# A helical minibinder against a Hyphomicrobiales copper chaperone

A lone tryptophan marked one side of the binding site on the target, a copper chaperone from Hyphomicrobiales. Beside it lay a largely helical surface of phenylalanines, methionines and leucines, interspersed with glutamates. The starting minibinder rested its second helix along this surface, with further contacts from its first.

Target sequence: MPYVMRNAEGEICGLCEQPQEGYADEFLANSDSAVVAFLNKPAGVTAVSARQFKLQLLAEGLLDEVDAWVGQQPREVQIAYEYSGTFVMDSPMMKEGFAAMGFTNGQVLEFFTAAAQL

Starting binder sequence: MSEEEKEEKRIIKEAMEEAMEKMKEWMKKRGLKESELYLYPYLFIIAFVILTREKMKKLKKKKEKKKKQ

This is the structural model for those sequences.
């Protein structure tokens, strides 16, 4: 029977069995859809190397198009793309951007989960 | 190039255009200039991937419906 902690965005980010004043003092049933979604959410940040990221783009047949798009951009974009070593997708800004575009966390995570196997 | 490959290339181009529209709209709402795109290139790239996947799914559904007619 969990008490839930919410982050600044209103998402559940922690569960406690006892109320924790100022941190986790909102009770939700363990059958609540928000609690079930939190427990089923993949743990942790998906981080992949630039090599894994590009290999996944290649496997999906999109690498040439992405490279062409990057090549048409100002050099600042080209440098950002070419010299990123590790891709971590759990920053608040990136999460907000995907949500604003109408994408689920699961859609984003599918790509990174596949890339991590390369 | 086969007709299937031509359709797939069209979908990829449409997905890239739509991803850029979504990116521009998001940047505008955030008050970001077009010159600040370098801060978020992976937001665009992942949006492009997701849109391509969704459009390919819709194409497969449409082909299956036509075969049953």
């Amino acid at each position: 029977m969990p008490y839930v902690m919410r982050n600044a965005e209103g998402e559940i980010c922690g569960l406690c069995e006892q109320p924790q004043e100022g941190y986790a003092d909102e009770f939700l049933a363990n059958s609540d859809s928000a609690v079930v979604a939190f427990l089923n959410k993949p743990a942790g940040v998906t981080a992949v190397s630039a090599r894994q990221f590009k290999l996944q783009l290649l496997a999906e047949g999109l690498l040439d198009e992405v490279d062409a798009w990057v090549g048409q951009q100002p050099r600042e974009v080209q440098i950002a793309y070419e010299y990123s070593g590790t891709f971590v997708m759990d920053s608040p800004m990136m999460k907000e951007g995907f949500a604003a575009m109408g994408f689920t966390n699961g859609q984003v995570l599918e790509f990174f989960t596949a890339a991590a196997q390369l | 190039m086969s007709e299937e490959e031509k359709e797939e290339k069209r979908i990829i181009k449409e997905a890239m255009e739509e991803a850029m529209e979504k990116m521009k709209e998001w940047m505008k709402k955030r008050g970001l200039k077009e010159s600040e795109l370098y801060l978020y290139p992976y937001l665009f790239i992942i949006a492009f991937v997701i849109l391509t996947r969704e459009k390919m799914k819709k194409l497969k559904k449409k082909k299956e419906k036509k075969k049953k007619q």

Nothing was measured in a laboratory: all structures and effects were computed predictions. At each step, a script chose substitutions in the binder and applied them to the running best, initially the starting design.

## The second helix and its polar rim

Step 1 made Leu37→Val + Phe44→Tyr + Val49→Leu + Glu54→Arg in the second helix. On the target, the first two residues had touched Trp69, the third Leu62 and Phe111, and the fourth Gln107. This binder was predicted to bind less avidly than the running best. Its Leu49 reached target Leu57 and its Arg54 hydrogen-bonded to the target Gly102 backbone, but its Val37 held no steady contact and its Tyr42 left target Phe53 and Tyr81. The losses may have outweighed the gains.

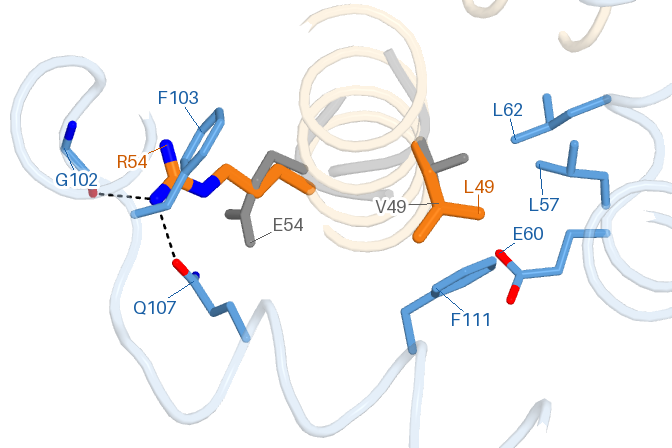
Val49→Leu and Glu54→Arg, with old side chains gray, new ones orange, and target residues including Leu57, Gly102 and Phe111 blue. These views use one predicted model apiece and draw its polar contacts as dashes; the text counts only contacts that most of the models share.

Step 2, Ala15→Ser + Lys57→Arg, changed a residue in each helix, neither in steady contact with the target. The computed effect was neutral for binding. Binder Arg57 formed a salt bridge with target Glu110, perhaps worth little because water competes for peripheral charges.

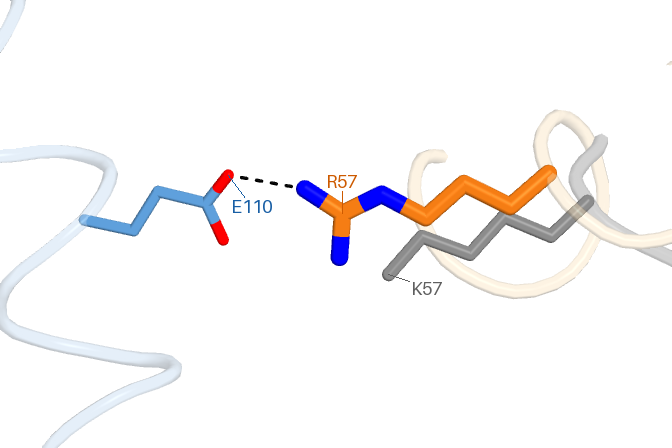
Lys57→Arg beside target Glu110.

Step 3 made Met16→Val + Ala47→Arg + Arg53→Leu + Glu54→Leu. Binder Met16 had touched target Glu65 and Trp69, and binder Ala47 target Phe103. The arginine had paired with target Glu60 and Glu110, and the glutamate with target Gln107. Modelling indicated a far poorer binder than the running best. No reliable arrangement emerged, but crowding at position 47 and the removal of polar pairings were plausible causes.

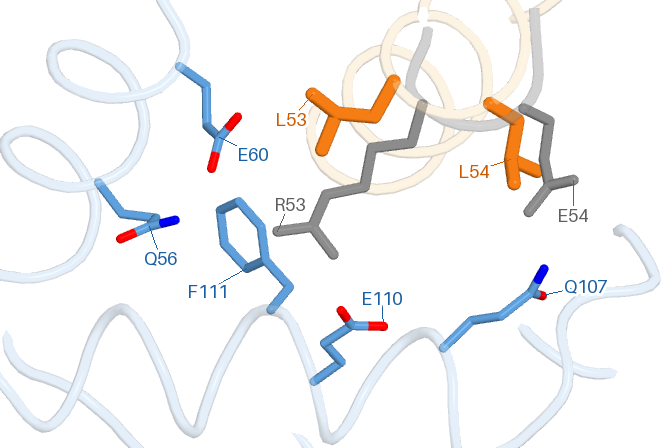
Arg53→Leu and Glu54→Leu with target Glu60, Gln107 and Glu110.

## The methionine patch and the tryptophan flank

Step 4 introduced Leu43→Pro + Leu51→Phe. The first leucine had nestled among target Met94, Gly97, Phe98 and Met101, and the second against target Phe103. The variant was expected to bind less avidly than the running best. The phenylalanine retained its predecessor's partner, whereas the proline kept only target Met94. Proline lacks a backbone amide hydrogen and may also have disturbed the helix.

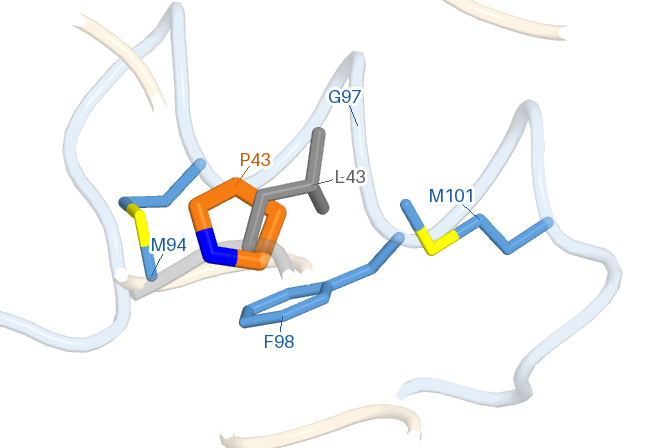
Leu43→Pro with target Met94, Gly97, Phe98 and Met101.

Step 5 made Phe44→Arg + Ile45→Met. Both original residues had touched target Trp69, and the isoleucine also met target Phe53, Leu57, Val66 and Tyr81. The predicted effect was unfavorable for binding. The arginine stayed against the tryptophan, while the methionine lost target Leu57. Flexible side chains, one of them charged, probably suited this nonpolar surface less well.

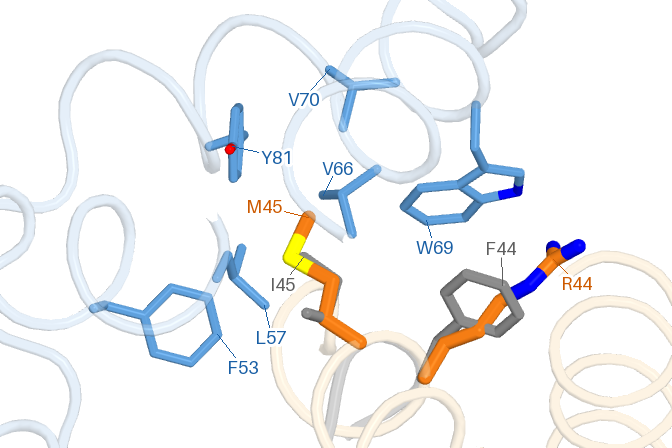
Ile45→Met and Phe44→Arg with target Phe53, Leu57 and Trp69.

Step 6 combined Leu43→Lys + Phe44→Tyr + Ile50→Arg + Leu51→Thr. Binder Leu43 had occupied the methionine patch, binder Phe44 had met target Trp69, and the other two had flanked target Phe103. The prediction was a much poorer binder than the running best. It could not be placed with confidence, possibly because burying two new charges was too costly.

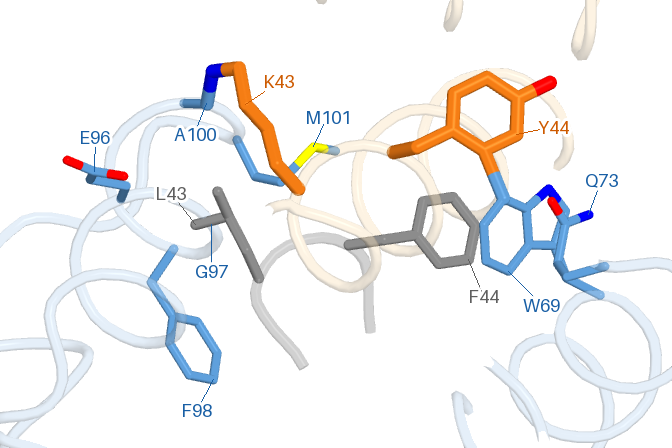
Leu43→Lys and Phe44→Tyr with target Trp69, Phe98 and Met101.

Step 7 made Met20→Ser + Ile50→Thr. The methionine, in the first helix, had touched target Trp69, and the isoleucine target Phe103, Gln107 and Val108. This binder was predicted to bind about as avidly as the running best. The serine made no steady contact and the threonine lost target Val108, suggesting that neither interaction was essential.

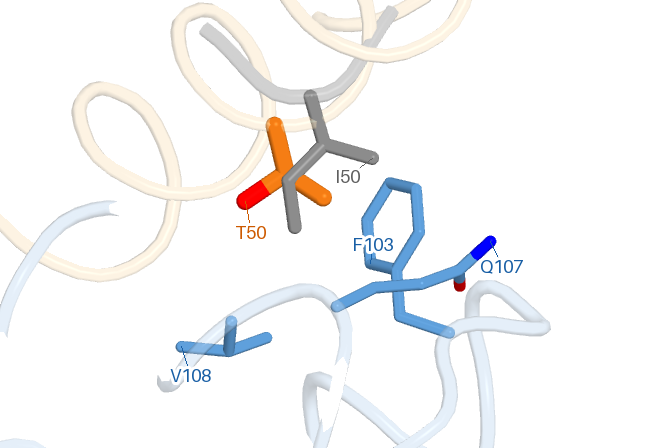
Ile50→Thr with target Phe103, Gln107 and Val108.

Step 8, Phe44→Leu + Phe48→Ile, replaced one ring lying against target Trp69 and another against target Leu62, Glu65 and Val66. The modelled effect was unfavorable for binding. Binder Leu44 still met the tryptophan, but binder Ile48 had no steady partner, probably lacking the ring's reach.

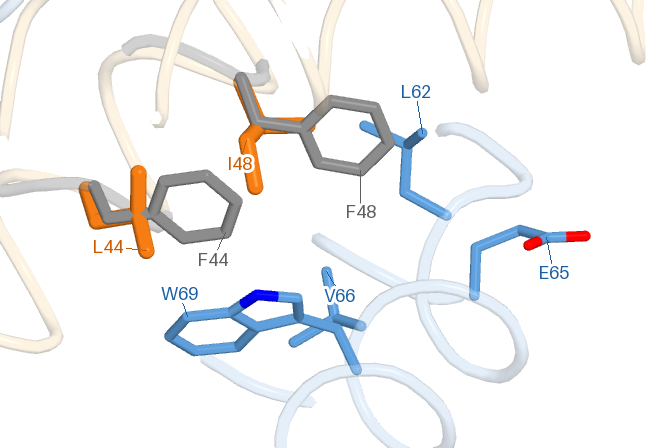
Phe48→Ile and Phe44→Leu with target Leu62, Glu65, Val66 and Trp69.

## The phenylalanine cluster and its margins

Step 9 made Ala47→Tyr + Val49→Leu, where the alanine had touched target Phe103 and the valine target Leu62 and Phe111. By prediction, this was likely a poorer binder than the running best. The tyrosine hydrogen-bonded to the target Gly97 backbone, and the leucine traded target Leu62 for Leu57. The new ring also met target Met101, where binder Lys22 lost its hydrogen bond and binder Met23 its contact, so it may have displaced the first helix.

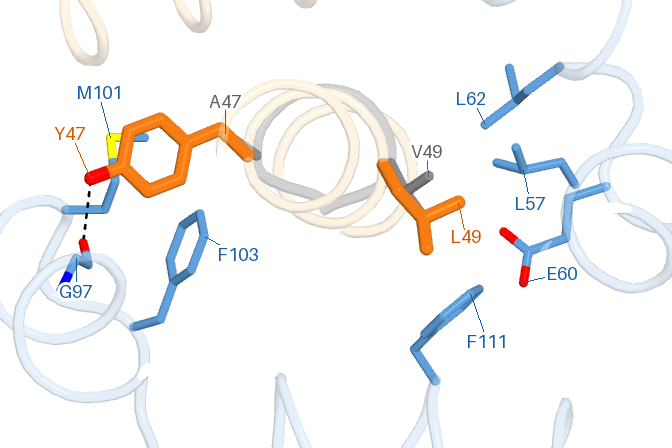
Ala47→Tyr and Val49→Leu with target Leu57, Gly97, Met101 and Phe111.

Step 10 introduced Phe44→Gly + Ile46→Phe + Val49→Phe + Glu54→Tyr. The isoleucine had sat among target Phe53, Phe98 and Phe112, while the others had met target Trp69, Leu62, Phe111 and Gln107. The variant was expected to bind far less avidly than the running best. Both new phenylalanines found nonpolar partners, including target Phe111, but the glycine and tyrosine had no steady ones. Central crowding, lost flanking contacts and a helix loosened by glycine could all have contributed.

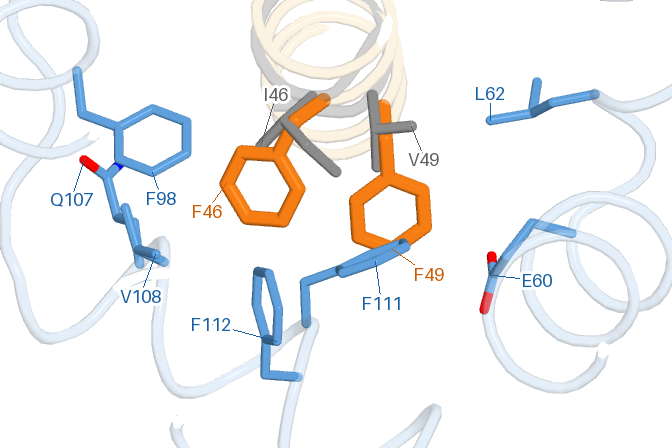
Ile46→Phe and Val49→Phe with target Leu62, Phe98, Phe111 and Phe112.

Step 11 made Trp26→Phe + Leu37→Tyr + Pro41→Tyr + Leu43→Met. Binder Trp26 had hydrogen-bonded to target Glu96, and binder Leu43 had filled the methionine patch. Binder Leu37 had touched target Trp69 and Val77, which the proline only grazed. Modelling put the result on par with the running best. Binder Tyr41 engaged target Trp69, Val77, Ala80, Tyr81 and Phe87, and the methionine kept its predecessor's partners. Hydrogen bonds lost at binder positions 26 and 42, and looser contact at 37, may have offset the gain.

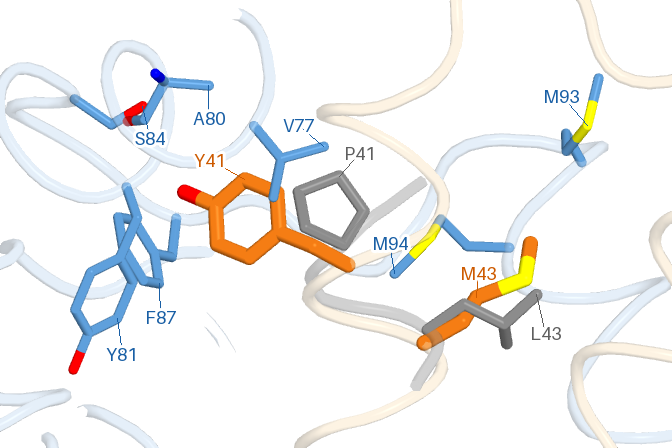
Leu43→Met and Pro41→Tyr with target Val77, Ala80, Tyr81 and Met94.

Step 12 combined Arg30→Val + Phe44→Ile + Phe48→Trp + Ile50→Lys, at residues whose target partners had included Met93, Trp69, Leu62 and Val108, respectively. The computed effect was unfavorable for binding. Binder Trp48 traded target Leu62 for Trp69, the lysine lost target Val108, and binder Lys22 lost its hydrogen bond. Since threonine at position 50 had been tolerated, the lysine's charge or the accompanying substitutions seemed likelier causes than that position's lost contact.

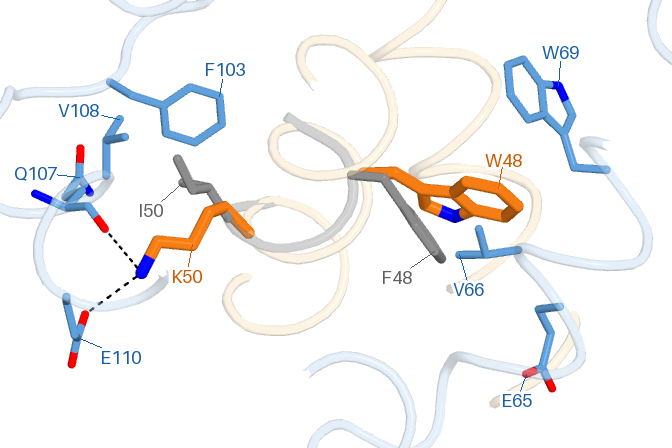
Phe48→Trp and Ile50→Lys with target Trp69, Phe103 and Val108.

Step 13 made Ala15→Ser + Leu43→Met + Ile46→Thr + Ile50→Leu. The alanine had lacked a steady partner, and the leucine had lain in the methionine patch. Binder Ile46 had met target Phe53, Phe98 and Phe112, and binder Ile50 target Phe103, Gln107 and Val108. This binder was predicted to bind more avidly than the running best, and all four substitutions were carried forward. The threonine exchanged target Phe53 for Phe111, the other substituted positions showed no change in partners, and binder Arg53 lost its salt bridge to target Glu110. These contacts did not explain the improvement.

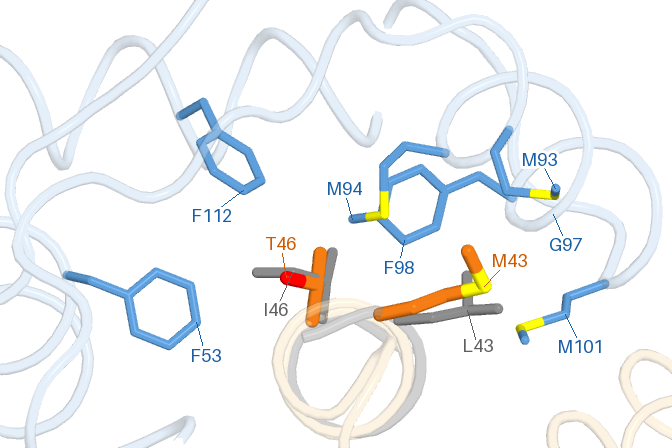
Leu43→Met and Ile46→Thr with target Phe53, Met94, Phe98 and Phe112.

## The central groove and the start of the second helix

Step 14 introduced Pro41→Leu + Val49→Ala. The proline had only brushed target Val77 and Ala80, and the valine had touched target Leu62 and Phe111. The predicted effect was favorable for binding, and both substitutions joined the running best. The leucine settled against target Trp69, Val77, Ala80 and Tyr81, while the alanine kept only target Phe111. Filling an underused nonpolar patch may have helped, as may reduced bulk at position 49, but the two were not separated.

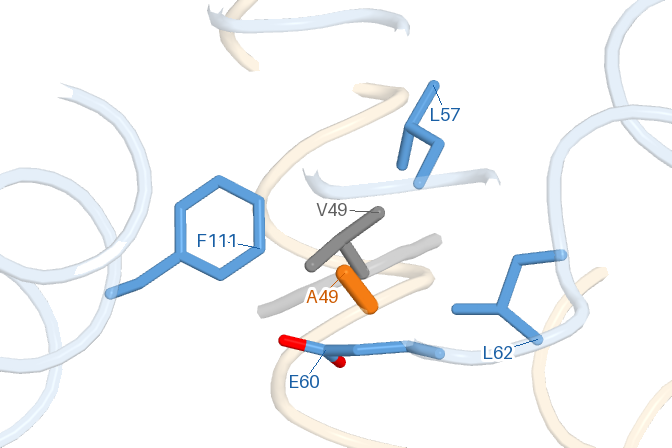
Val49→Ala with target Leu57, Glu60, Leu62 and Phe111.

Step 15 made Ile12→Leu + Thr46→Arg. The isoleucine, in the first helix, had touched target Leu62 and Glu65, and the threonine target Phe98, Phe111 and Phe112. The model indicated a poorer binder than the running best. The leucine lost target Leu62, while the arginine formed a salt bridge with target Asp90 and a hydrogen bond to the target Val108 backbone. These bonds may not have repaid the cost of placing a long, charged side chain among phenylalanines.

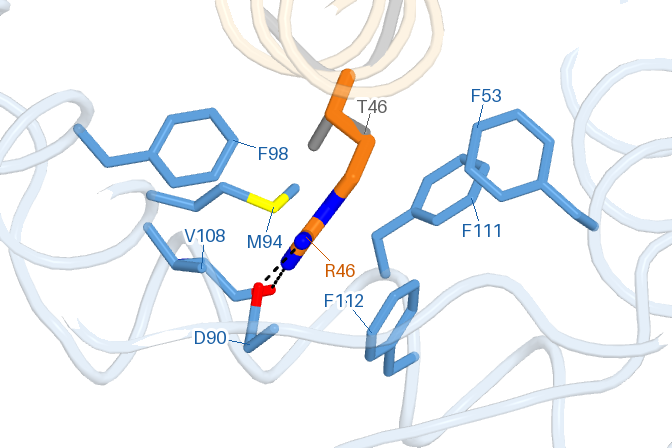
Thr46→Arg with target Phe53, Asp90, Phe98 and Val108.

Step 16 combined Met16→His + Tyr42→His + Phe44→Ile + Ala47→Phe. Binder Met16 and Phe44 had shared target Trp69, and the alanine had met target Phe103. The tyrosine had touched target Phe53, Ser84 and Phe87 and hydrogen-bonded to the target Tyr81 backbone. The variant was expected to bind far less avidly than the running best. Binder His16 gained a hydrogen bond to target Glu65, but binder His42 kept only target Phe87. The new phenylalanine reached target Phe98 and Met101, while binder Lys22 and Trp26 lost their hydrogen bonds, again suggesting that bulk at position 47 disturbed the first helix.

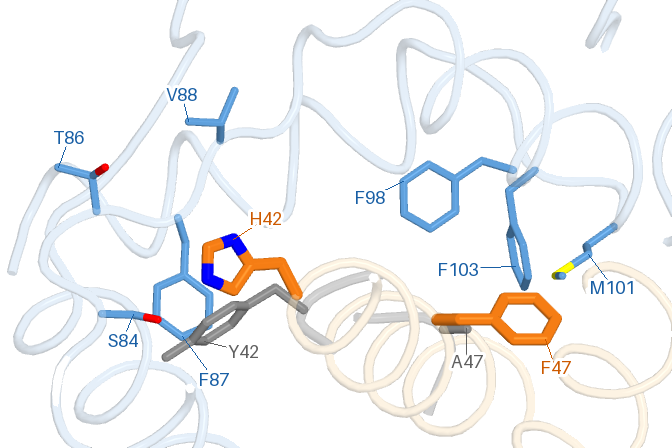
Tyr42→His and Ala47→Phe with target Phe87, Phe98, Met101 and Phe103.

Step 17 made Tyr38→His + Tyr42→Gly. The first tyrosine had touched target Glu76, Val77 and Ala80, and the second target Phe53, Tyr81, Ser84 and Phe87. The computed effect was neutral for binding, and the running best was retained. The histidine lost target Ala80 and the glycine made only glancing contact, so binder Tyr42 apparently contributed less than its interactions implied.

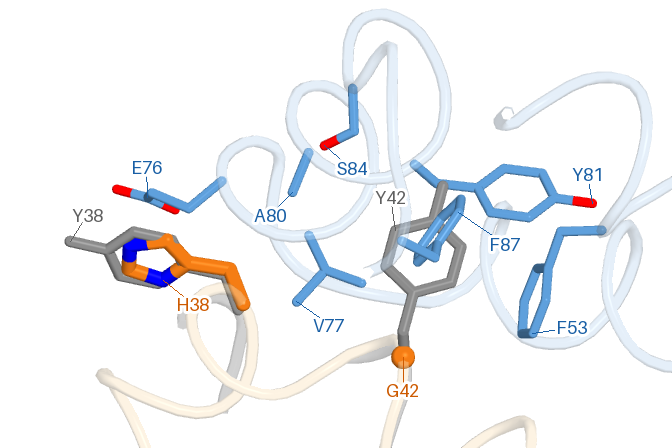
Tyr42→Gly and Tyr38→His with target Glu76, Val77, Tyr81 and Phe87.

## The whole interface

The best design came from step 14 and carried Ala15→Ser + Pro41→Leu + Leu43→Met + Ile46→Thr + Val49→Ala + Ile50→Leu. It was predicted to bind better than the starting design, with a confidently modelled interface.

Final binder sequence: MSEEEKEEKRIIKESMEEAMEKMKEWMKKRGLKESELYLYLYMFITAFALLTREKMKKLKKKKEKKKKQ

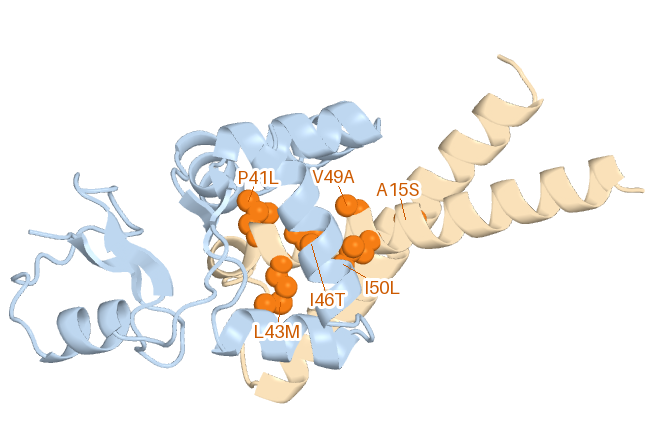
The final complex, with the target pale blue, the binder pale orange, and side chains differing from the start as orange spheres.

The predictions favored a largely nonpolar second helix. On one side, binder Leu41, Phe44, Ile45 and Phe48 covered the surface around target Trp69. On the other, methionine or leucine at binder position 43 filled the methionine patch, and binder Leu50 met target Phe103 and Val108. Compact residues, binder Thr46, Ala47 and Ala49, suited the target's phenylalanines. Binder Lys22, Trp26, Arg53 and Glu54 supplied polar contacts at the rim, whereas binder Met20 and Tyr42 appeared replaceable.

The predictions disfavored designs with proline at binder position 43, positive charge at 43, 44, 46, 47 or 50, enlarged side chains at 47 or 49, or replacement of binder Phe44 or Phe48. Because every step changed several residues, these preferences remained inferences from combinations.